# Mutating a nanobody against a bacterial DUF721 domain-containing protein

The target, a bacterial DUF721 domain-containing protein: MPKPTPMKPTPVHKAVEALLRDKKYQKGLRLALIEERWAEIVGEQIAKYAHVQGLEKGRLLIQCDHDVWRATLHHTKPELLGRIEQVVGKGIVKEIFLN

The starting nanobody, numbered sequentially along its chain: QVQLVETGGGLVQPGGSLRLSCTASGFTFSLSAMTWYRQAPGKQRELVAVIDSDGSDTNYTDSVRGRFTISRDNTKNMVYLQMNSLKPEDTAVYYCNVLFSNSWGQGTQVTVSS

Backbone model:
């Protein structure tokens, strides 16, 4: 589609925009996006052993099945944050917490 | 776009040594953590070793710790795996990769057999 023409908001359009600005709804969408694209973010091998548990105040909670993966992700947090920004966007995850 | 070429595999007797090399392109190598994985026939691909972007931190899976050493040369865009005290259970195709990549090279076969 070519660049869309601006349109005057309708009541349904305004309701959708208000929902998208709702903090609880936004947090759920951000977490779901991360979960859906997790293997794209960390690769299929890491996704088998490291699991997204939640997103709270920009803190992404990851549970690791094995100490080797926990240690690995701990030492590569800057690369992980950069990868998350590349795949799902900036400002969604501000820090990583590993269990 | 990520391209990975593994070399240095071969046939070696138990207790022997091999040095694997990996050349990498298509990304900013000096800003990326690098990994070695291996896959034996009929098994899942498993992590072997990881090295951070400047080489200051490394980690290994328990079965190779103390026997294998990962290293890198950021001036040559290369990562290495020095494998000592090789055992038959180390027999596998070995792959390098960028830590979070799903792109794979051909790998290099390591066979440890008497």
């Amino acid at each position: 589609m070519p660049k869309p023409t601006p349109m005057k908001p309708t009541p349904v359009h305004k309701a959708v925009e208000a929902l998208l600005r709702d903090k609880k709804y936004q947090k759920g969408l951000r977490l779901a996006l991360i979960e859906e694209r997790w293997a794209e973010i960390v690769g299929e091998q890491i996704a088998k052993y490291a699991h997204v548990q939640g997103l709270e105040k920009g803190r992404l909670l990851i549970q690791c099945d094995h100490d080797v993966w926990r240690a690995t992700l701990h030492h590569t947090k800057p690369e992980l944050l950069g990868r998350i920004e590349q795949v799902v966007g900036k400002g969604i995850v501000k820090e990583i917490f590993l269990n | 776009q990520v391209q990975l070429v593994e070399t240095g595999g071969g046939l070696v007797q138990p207790g022997g040594s091999l040095r694997l090399s990996c050349t990498a392109s298509g990304f900013t190598f000096s800003l990326s953590a690098m990994t070695w994985y291996r896959q034996a026939p009929g098994k899942q691909r498993e992590l072997v070793a990881v090295i951070d972007s400047d080489g200051s931190d490394t980690n290994y899976t328990d079965s190779v710790r103390g026997r294998f050493t990962i290293s890198r040369d950021n001036t040559k865009n290369m990562v290495y795996l020095q494998m000592n005290s090789l055992k038959p259970e180390d027999t596998a195709v070995y792959y390098c990769n960028v830590l979070f990549s799903n792109s794979w090279g051909q790998g290099t076969q390591v066979t440890v057999s008497s």

All structures and binding effects described here were computed, and none was measured.

## Glutamine in place of Asn59 and Phe100

The first design put glutamine in place of both Asn59 in the nanobody's CDR2 and Phe100 in CDR3, and the calculation disfavored it. Neither this design nor the starting one could be placed reliably on the target, so contacts offered no explanation. The starting nanobody remained the running best.

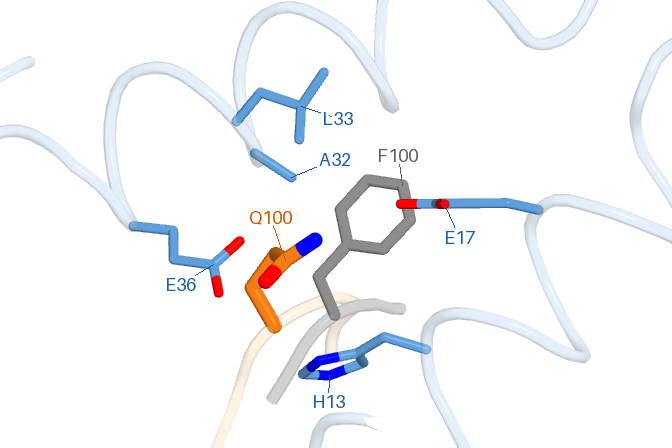
Glutamine (orange) in place of Phe100 (gray), with the old binder overlaid on the new pose and target His13, Glu17, Ala32, Leu33 and Glu36 in blue. Here and below, any dashes link polar atoms that lie close in one sampled model; some don't hold up in repeat predictions, and the text doesn't count them.

## Glutamine in place of Leu99

With glutamine in place of Leu99 in CDR3, predicted affinity decreased. The mutation exchanged a hydrocarbon side chain for a polar amide, but the binding mode stayed too uncertain to link that change to any contact. Leucine was kept.

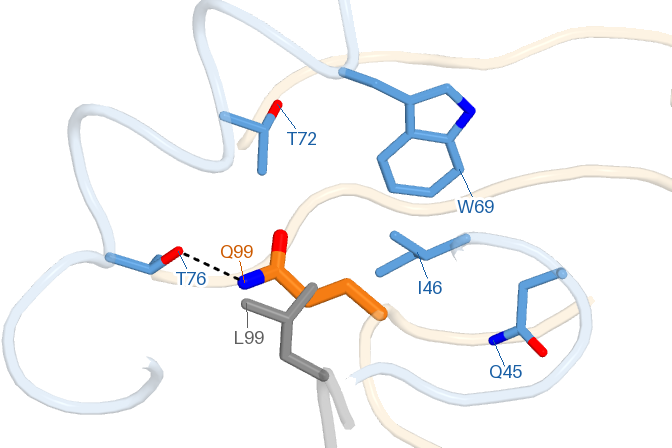
Glutamine in place of Leu99, with target Gln45, Ile46, Trp69, Thr72 and Thr76.

## Phenylalanine in place of Ala33 and serine in place of Asn102

Phenylalanine in place of Ala33 in CDR1, together with serine in place of Asn102 in CDR3, was expected to reduce affinity. Again no dependable complex emerged, and neither mutation could be singled out. Both were dropped.

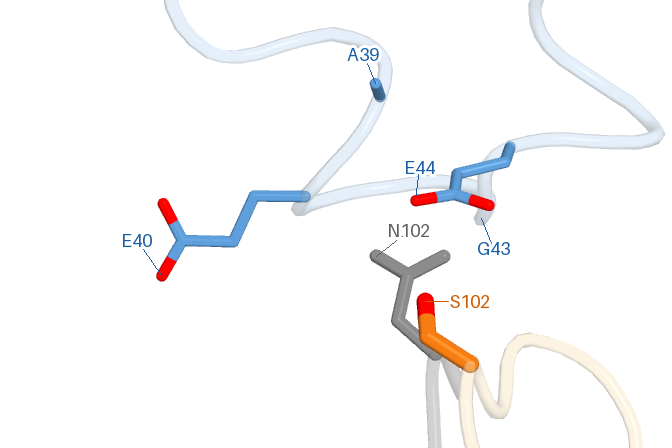
Serine in place of Asn102, with target Ala39, Glu40, Gly43 and Glu44.

## Tyrosine in place of Asp52

Tyrosine in place of Asp52 in CDR2 was strongly favored by the calculation. The previously uncertain complex now had a well-defined arrangement, in which the tyrosine lay against target Thr72, His75 and Thr76. These residues span about one turn of a helix. A broad ring can probably cover such a patch, whereas a short, charged aspartate offers little surface and is costly to remove from water. This design became the running best.

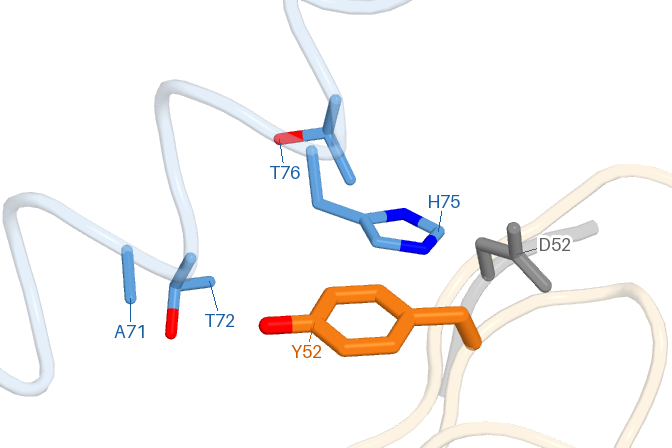
Tyrosine in place of Asp52, with target Ala71, Thr72, His75 and Thr76.

## Phenylalanine in place of Leu99

Predicted affinity fell sharply with phenylalanine in place of Leu99. The leucine had rested against target Ile46, Thr72 and Thr76, and the ring reached Trp69 and Leu73 as well. Binder Tyr52 gained a hydrogen bond to target Thr72, while binder Asp57 lost one to target His75.

Touching more of the target was therefore no guarantee of improvement. The rigid ring may have been too bulky for this spot and shifted the neighboring loop, although the contacts did not establish that. Leucine stayed.

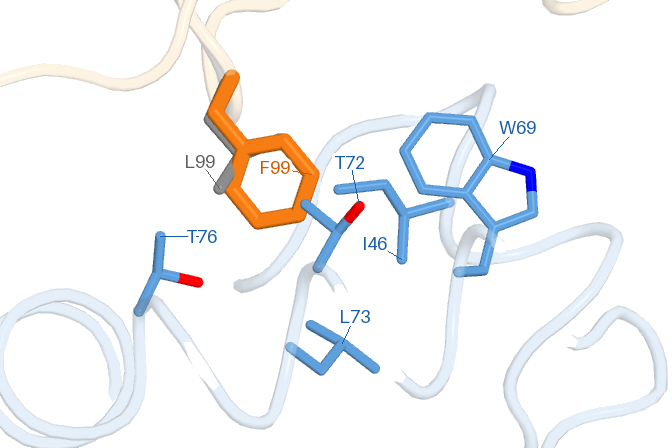
Phenylalanine in place of Leu99, with target Ile46, Trp69, Thr72, Leu73 and Thr76.

## Phenylalanine in place of Tyr52

The calculation disfavored phenylalanine in place of Tyr52. Both rings met target Thr72, His75 and Thr76, so the contacts did not account for the difference. The only chemical change was removal of the hydroxyl, and no hydrogen bond to the target was lost with it. The running best retained tyrosine.

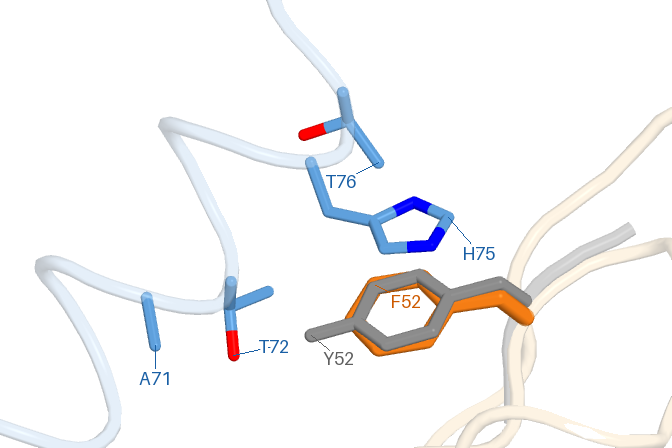
Phenylalanine in place of Tyr52, with target Ala71, Thr72, His75 and Thr76.

## Tryptophan in place of Tyr52 and phenylalanine in place of Leu99

Combining tryptophan in place of Tyr52 with phenylalanine in place of Leu99 was expected to reduce affinity greatly. The original side chains had sat side by side on target Thr72 and Thr76, and with both enlarged the nanobody could no longer be positioned with confidence. Crowding was a plausible cause. However, phenylalanine at 99 had been strongly disfavored alone, so the result said little about tryptophan. Neither mutation was kept.

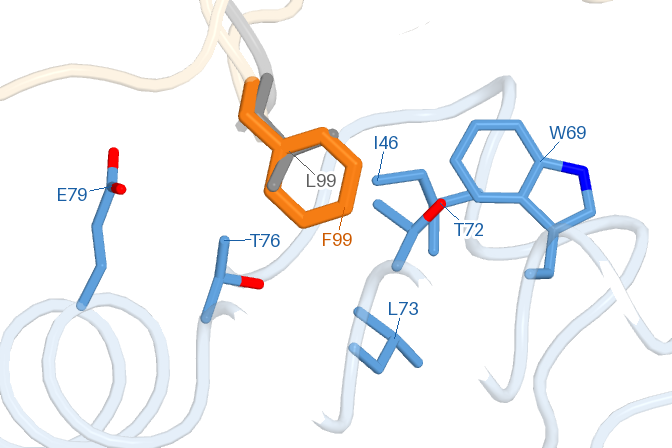
Phenylalanine in place of Leu99, with the variant overlaid on the earlier design's pose beside target Ile46, Trp69, Thr72, Leu73, Thr76 and Glu79.

## Threonine in place of Ala33

Threonine in place of Ala33 increased predicted affinity. Alanine had only grazed target Thr76 and Glu79. Threonine pressed against Thr76 and hydrogen-bonded to Glu79 through both side chain and backbone. Elsewhere, binder Val50 came to rest on target Thr72, and binder Asp57 lost its hydrogen bond to target His75.

Threonine probably suited this partly polar patch because it offers a methyl group for packing and a hydroxyl for the carboxylate while adding little bulk. The design became the running best, now carrying Thr33 and Tyr52.

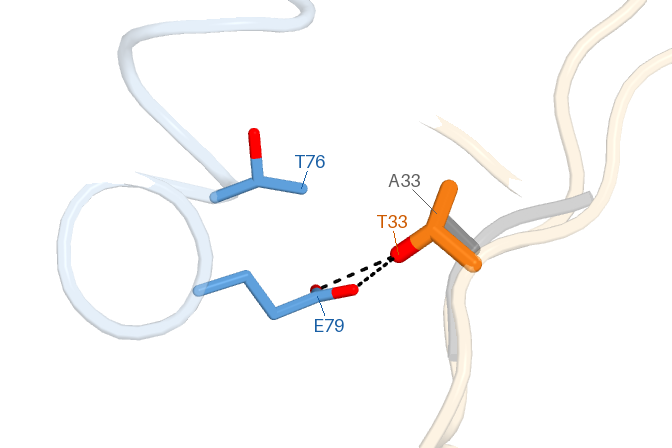
Threonine in place of Ala33, with target Thr76 and Glu79.

## Asparagine in place of Leu31 and threonine in place of Ser101

Asparagine in place of Leu31 in CDR1, paired with threonine in place of Ser101 in CDR3, was expected to enhance affinity. Leu31 had brushed target Glu79, while asparagine made no persistent contact. Ser101 had lightly touched target Gly43, and threonine did the same with Val42 and Gly43. Binder Phe100 gained contact with target Thr76, and binder Asn102 lost a hydrogen bond to the backbone of target Ala39.

Both mutated positions lay at the margin of the interface, so the benefit may have been indirect, perhaps through the seating of CDR3. Neither mutation could be credited alone, and both were carried into the new running best.

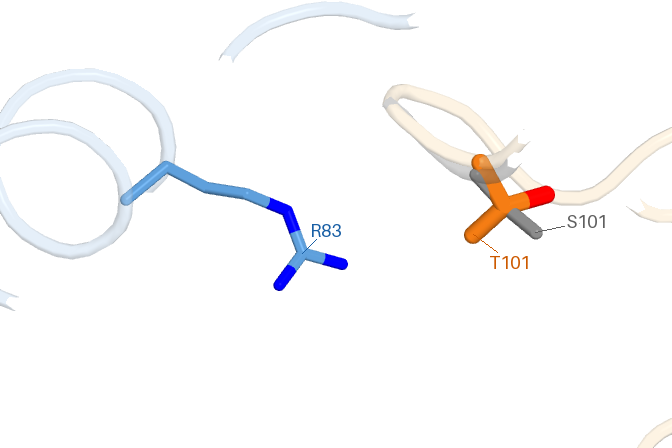
Threonine in place of Ser101, with target Arg83.

## Valine in place of Leu99

Valine in place of Leu99 was disfavored by the calculation. In the running best, leucine nestled against target Ile46, Trp69, Thr72 and Thr76, whereas the shorter valine only skimmed Ile46, Thr72 and Glu79. Binder Thr33 also lost a hydrogen bond to target Glu79, and binder Val50 and Tyr52 lost contact with target Thr72 and Thr76, respectively.

Taken with the glutamine and phenylalanine results, this suggested that the site needed a nonpolar side chain of about leucine's size and shape. Leu99 was retained.

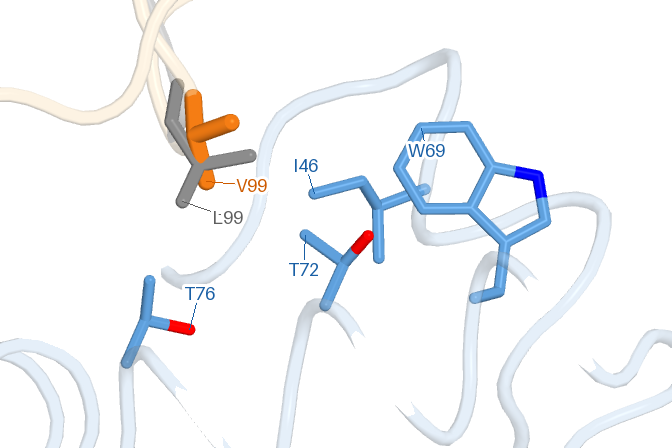
Valine in place of Leu99, with target Ile46, Trp69, Thr72 and Thr76.

## Aspartate in place of Tyr52

Restoring aspartate in place of Tyr52 caused a large decrease in predicted affinity. Aspartate held no lasting contact where the ring had covered target Thr72, His75 and Thr76, and binder Asp57 also came away from His75. The mutations adopted since tyrosine's arrival had evidently not made the ring dispensable, and it was kept.

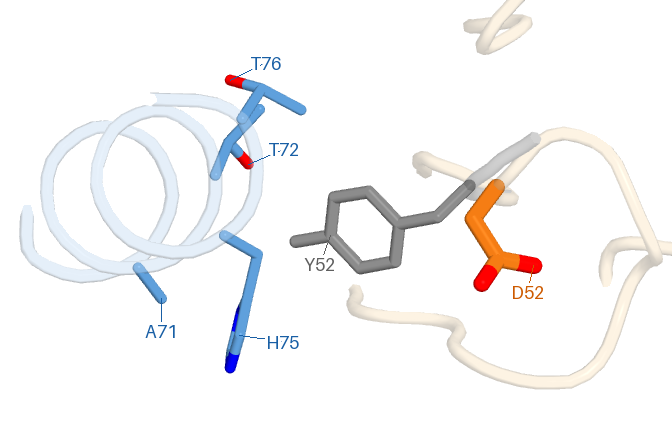
Aspartate in place of Tyr52, with target Ala71, Thr72, His75 and Thr76.

## Phenylalanine in place of Tyr52, alongside Asn31, Thr33 and Thr101

In this background, phenylalanine in place of Tyr52 left predicted affinity essentially unchanged. It again preserved the contacts with target Thr72, His75 and Thr76. Because the same mutation had been disfavored earlier, any value of the hydroxyl seemed to depend on context, while the ring appeared to do most of the work. The running best kept Tyr52.

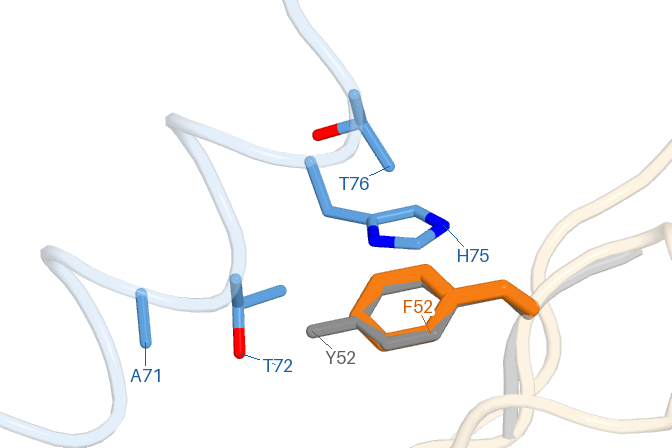
Phenylalanine in place of Tyr52, with target Ala71, Thr72, His75 and Thr76.

## Tyrosine in place of Phe100

The calculation rated tyrosine in place of Phe100 about level with the running best. Phenylalanine had lodged among target Val42, Ile46, Leu73, Thr76, Glu79, Leu80 and Arg83, a largely nonpolar pocket between helices. Tyrosine kept these contacts except Leu73, and added a hydrogen bond to Thr76 and another from its backbone to Arg83.

Meanwhile, binder Arg45 lost its backbone hydrogen bond to target Tyr49, and binder Leu99 lost contact with target Trp69. The gains and losses may have canceled. Phenylalanine stayed.

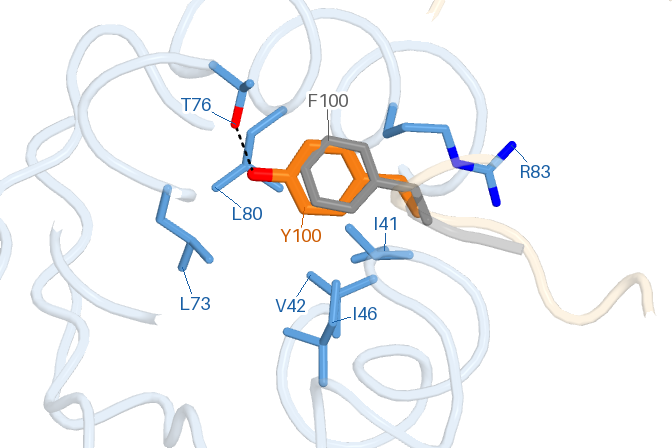
Tyrosine in place of Phe100, with target Ile41, Val42, Ile46, Leu73, Thr76, Leu80 and Arg83.

## Threonine in place of Phe100

Threonine in place of Phe100 was expected to reduce affinity severely. With the ring gone from the pocket around target Val42, Ile46, Leu73 and Leu80, the model no longer settled on a reliable complex. A small polar side chain probably could not fill that space, which suggested that Phe100 anchored the nanobody. The mutation was discarded.

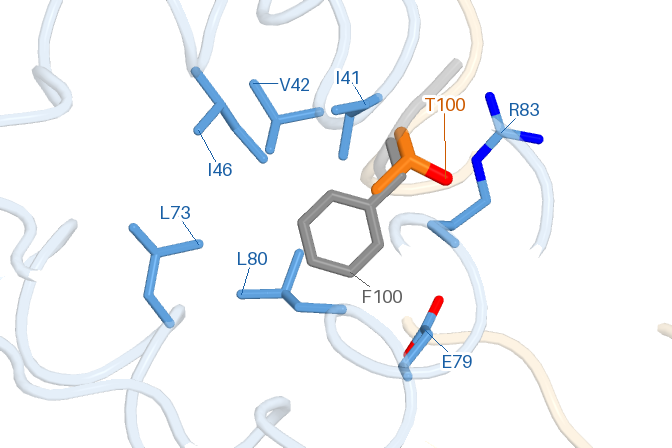
Threonine in place of Phe100, with target Ile41, Val42, Ile46, Leu73, Glu79, Leu80 and Arg83.

## Isoleucine in place of Phe100

Isoleucine in place of Phe100 was heavily disfavored. Of the ring's partners on the target, it retained only Val42 and Arg83, and binder Asn102 lost its packing against target Gly43 and Glu44. Hydrophobic character alone thus seemed insufficient. The pocket apparently needed the reach and flat shape that phenylalanine and tyrosine share, and Phe100 remained.

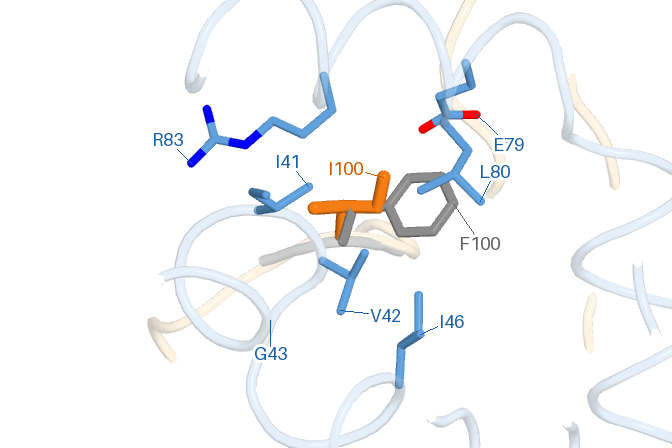
Isoleucine in place of Phe100, with target Ile41, Val42, Gly43, Ile46, Glu79, Leu80 and Arg83.

## Glutamate in place of Asp57

With glutamate in place of Asp57 in CDR2, predicted affinity hardly moved. Aspartate had leaned on target His75, and the longer glutamate added a hydrogen bond to it, while binder Arg45 lost its backbone hydrogen bond to target Tyr49. An exposed hydrogen bond often earns little because water can satisfy the same groups, which may have applied here. Asp57 was kept.

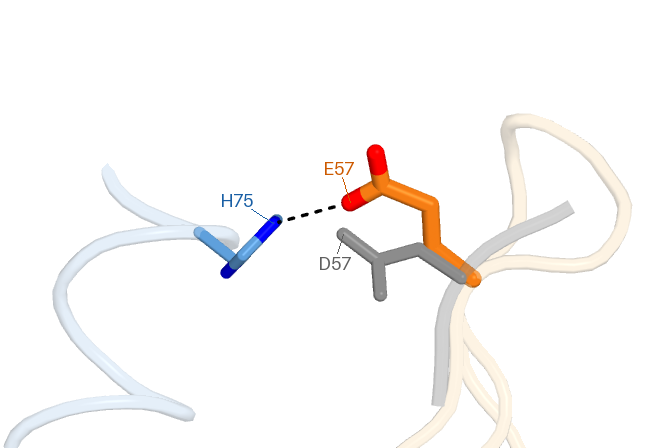
Glutamate in place of Asp57, with target His75.

## Arginine in place of Asn102

Arginine in place of Asn102 lowered predicted affinity. Asparagine had fitted against target Gly43 and Glu44 and hydrogen-bonded to the Glu44 backbone. Arginine instead contacted target Glu40 and formed a salt bridge with Glu44, while binder Phe100 lost contact with target Thr76.

Pairing opposite charges looks attractive on this acidic stretch. Yet a salt bridge on a long, flexible side chain may not have repaid the lost backbone interaction and the disturbance to Phe100. The running best kept asparagine.

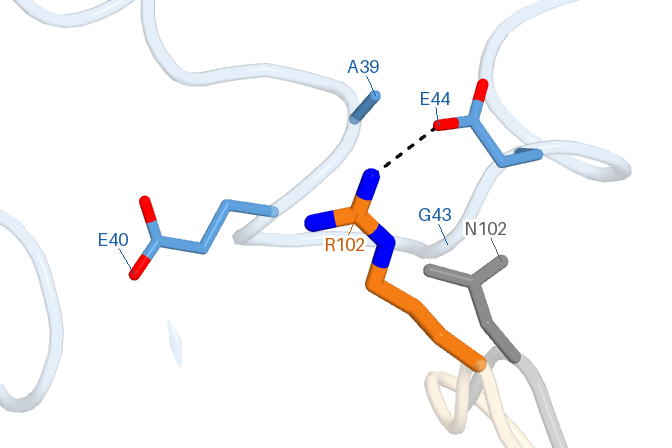
Arginine in place of Asn102, with target Ala39, Glu40, Gly43 and Glu44.

## Isoleucine in place of Val50

Isoleucine in place of Val50 in CDR2 made no clear difference to predicted affinity. Both side chains rested on target Thr72, so the extra carbon found no new partner. Binder Gln44 and Arg45 lost their hydrogen bonds to target Tyr49, and binder Leu99 lost contact with target Trp69, which suggested that these interactions were not decisive. Valine stayed.

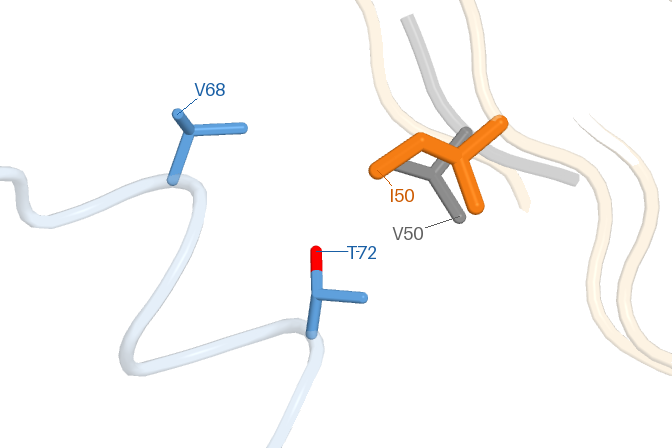
Isoleucine in place of Val50, with target Val68 and Thr72.

## Asparagine in place of Tyr52

The calculation disfavored asparagine in place of Tyr52. Like aspartate, it kept no stable hold on the patch formed by target Thr72, His75 and Thr76. Binder Asp57 also parted from target His75, and binder Leu99 from target Trp69. Since a neutral amide also fell short, aspartate's charge was probably only part of its problem, and the missing ring mattered too. Tyrosine was retained.

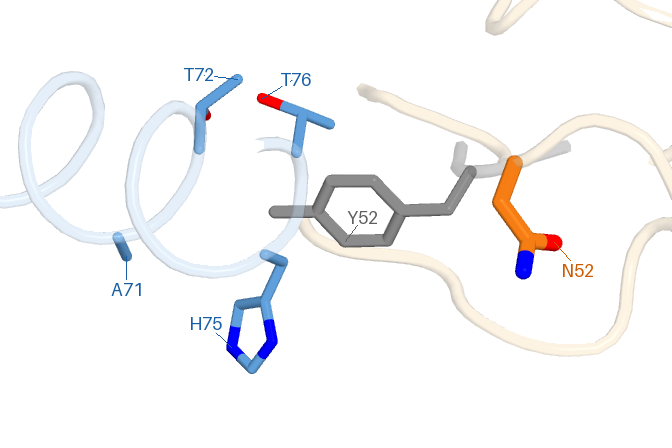
Asparagine in place of Tyr52, with target Ala71, Thr72, His75 and Thr76.

## The resulting nanobody

The overall best design carried asparagine in place of Leu31, threonine in place of Ala33, tyrosine in place of Asp52 and threonine in place of Ser101. The calculation strongly favored it over the starting nanobody and modelled its interface with confidence.

Its sequence: QVQLVETGGGLVQPGGSLRLSCTASGFTFSNSTMTWYRQAPGKQRELVAVIYSDGSDTNYTDSVRGRFTISRDNTKNMVYLQMNSLKPEDTAVYYCNVLFTNSWGQGTQVTVSS

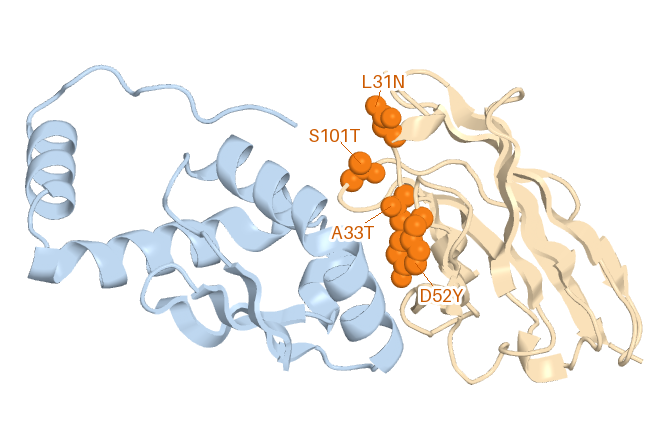
The whole final complex, with the target in pale blue, the binder in pale orange and the side chains that differ from the start as orange spheres.

## What this target wants from a binder

The predictions favored a binder built around positions 52, 99 and 100. Position 100 needed phenylalanine or tyrosine in the pocket around target Val42, Ile46 and Leu80. Position 99 did best with leucine against target Ile46, Trp69, Thr72 and Thr76. Position 52 needed an aromatic ring over target Thr72, His75 and Thr76, with tyrosine the more consistent choice.

Around this core, the calculation preferred threonine at 33 to meet target Thr76 and Glu79, and asparagine at 102 against the backbone of target Glu44. Asn31 and Thr101 were favored as a pair. Position 50 accepted valine or isoleucine, and position 57 either acidic residue. The framework contributed too, although it was never mutated: binder Tyr37, Leu47, Thr61 and Trp104 together covered target Gln45, Val68 and Trp69.

The predictions argued against small polar residues at 52, against glutamine, valine or phenylalanine at 99, against threonine or isoleucine at 100, and against arginine at 102. An added hydrogen bond or salt bridge was no assurance of higher predicted affinity, and the favored designs were those that kept the central side chains closely fitted to the target's helices.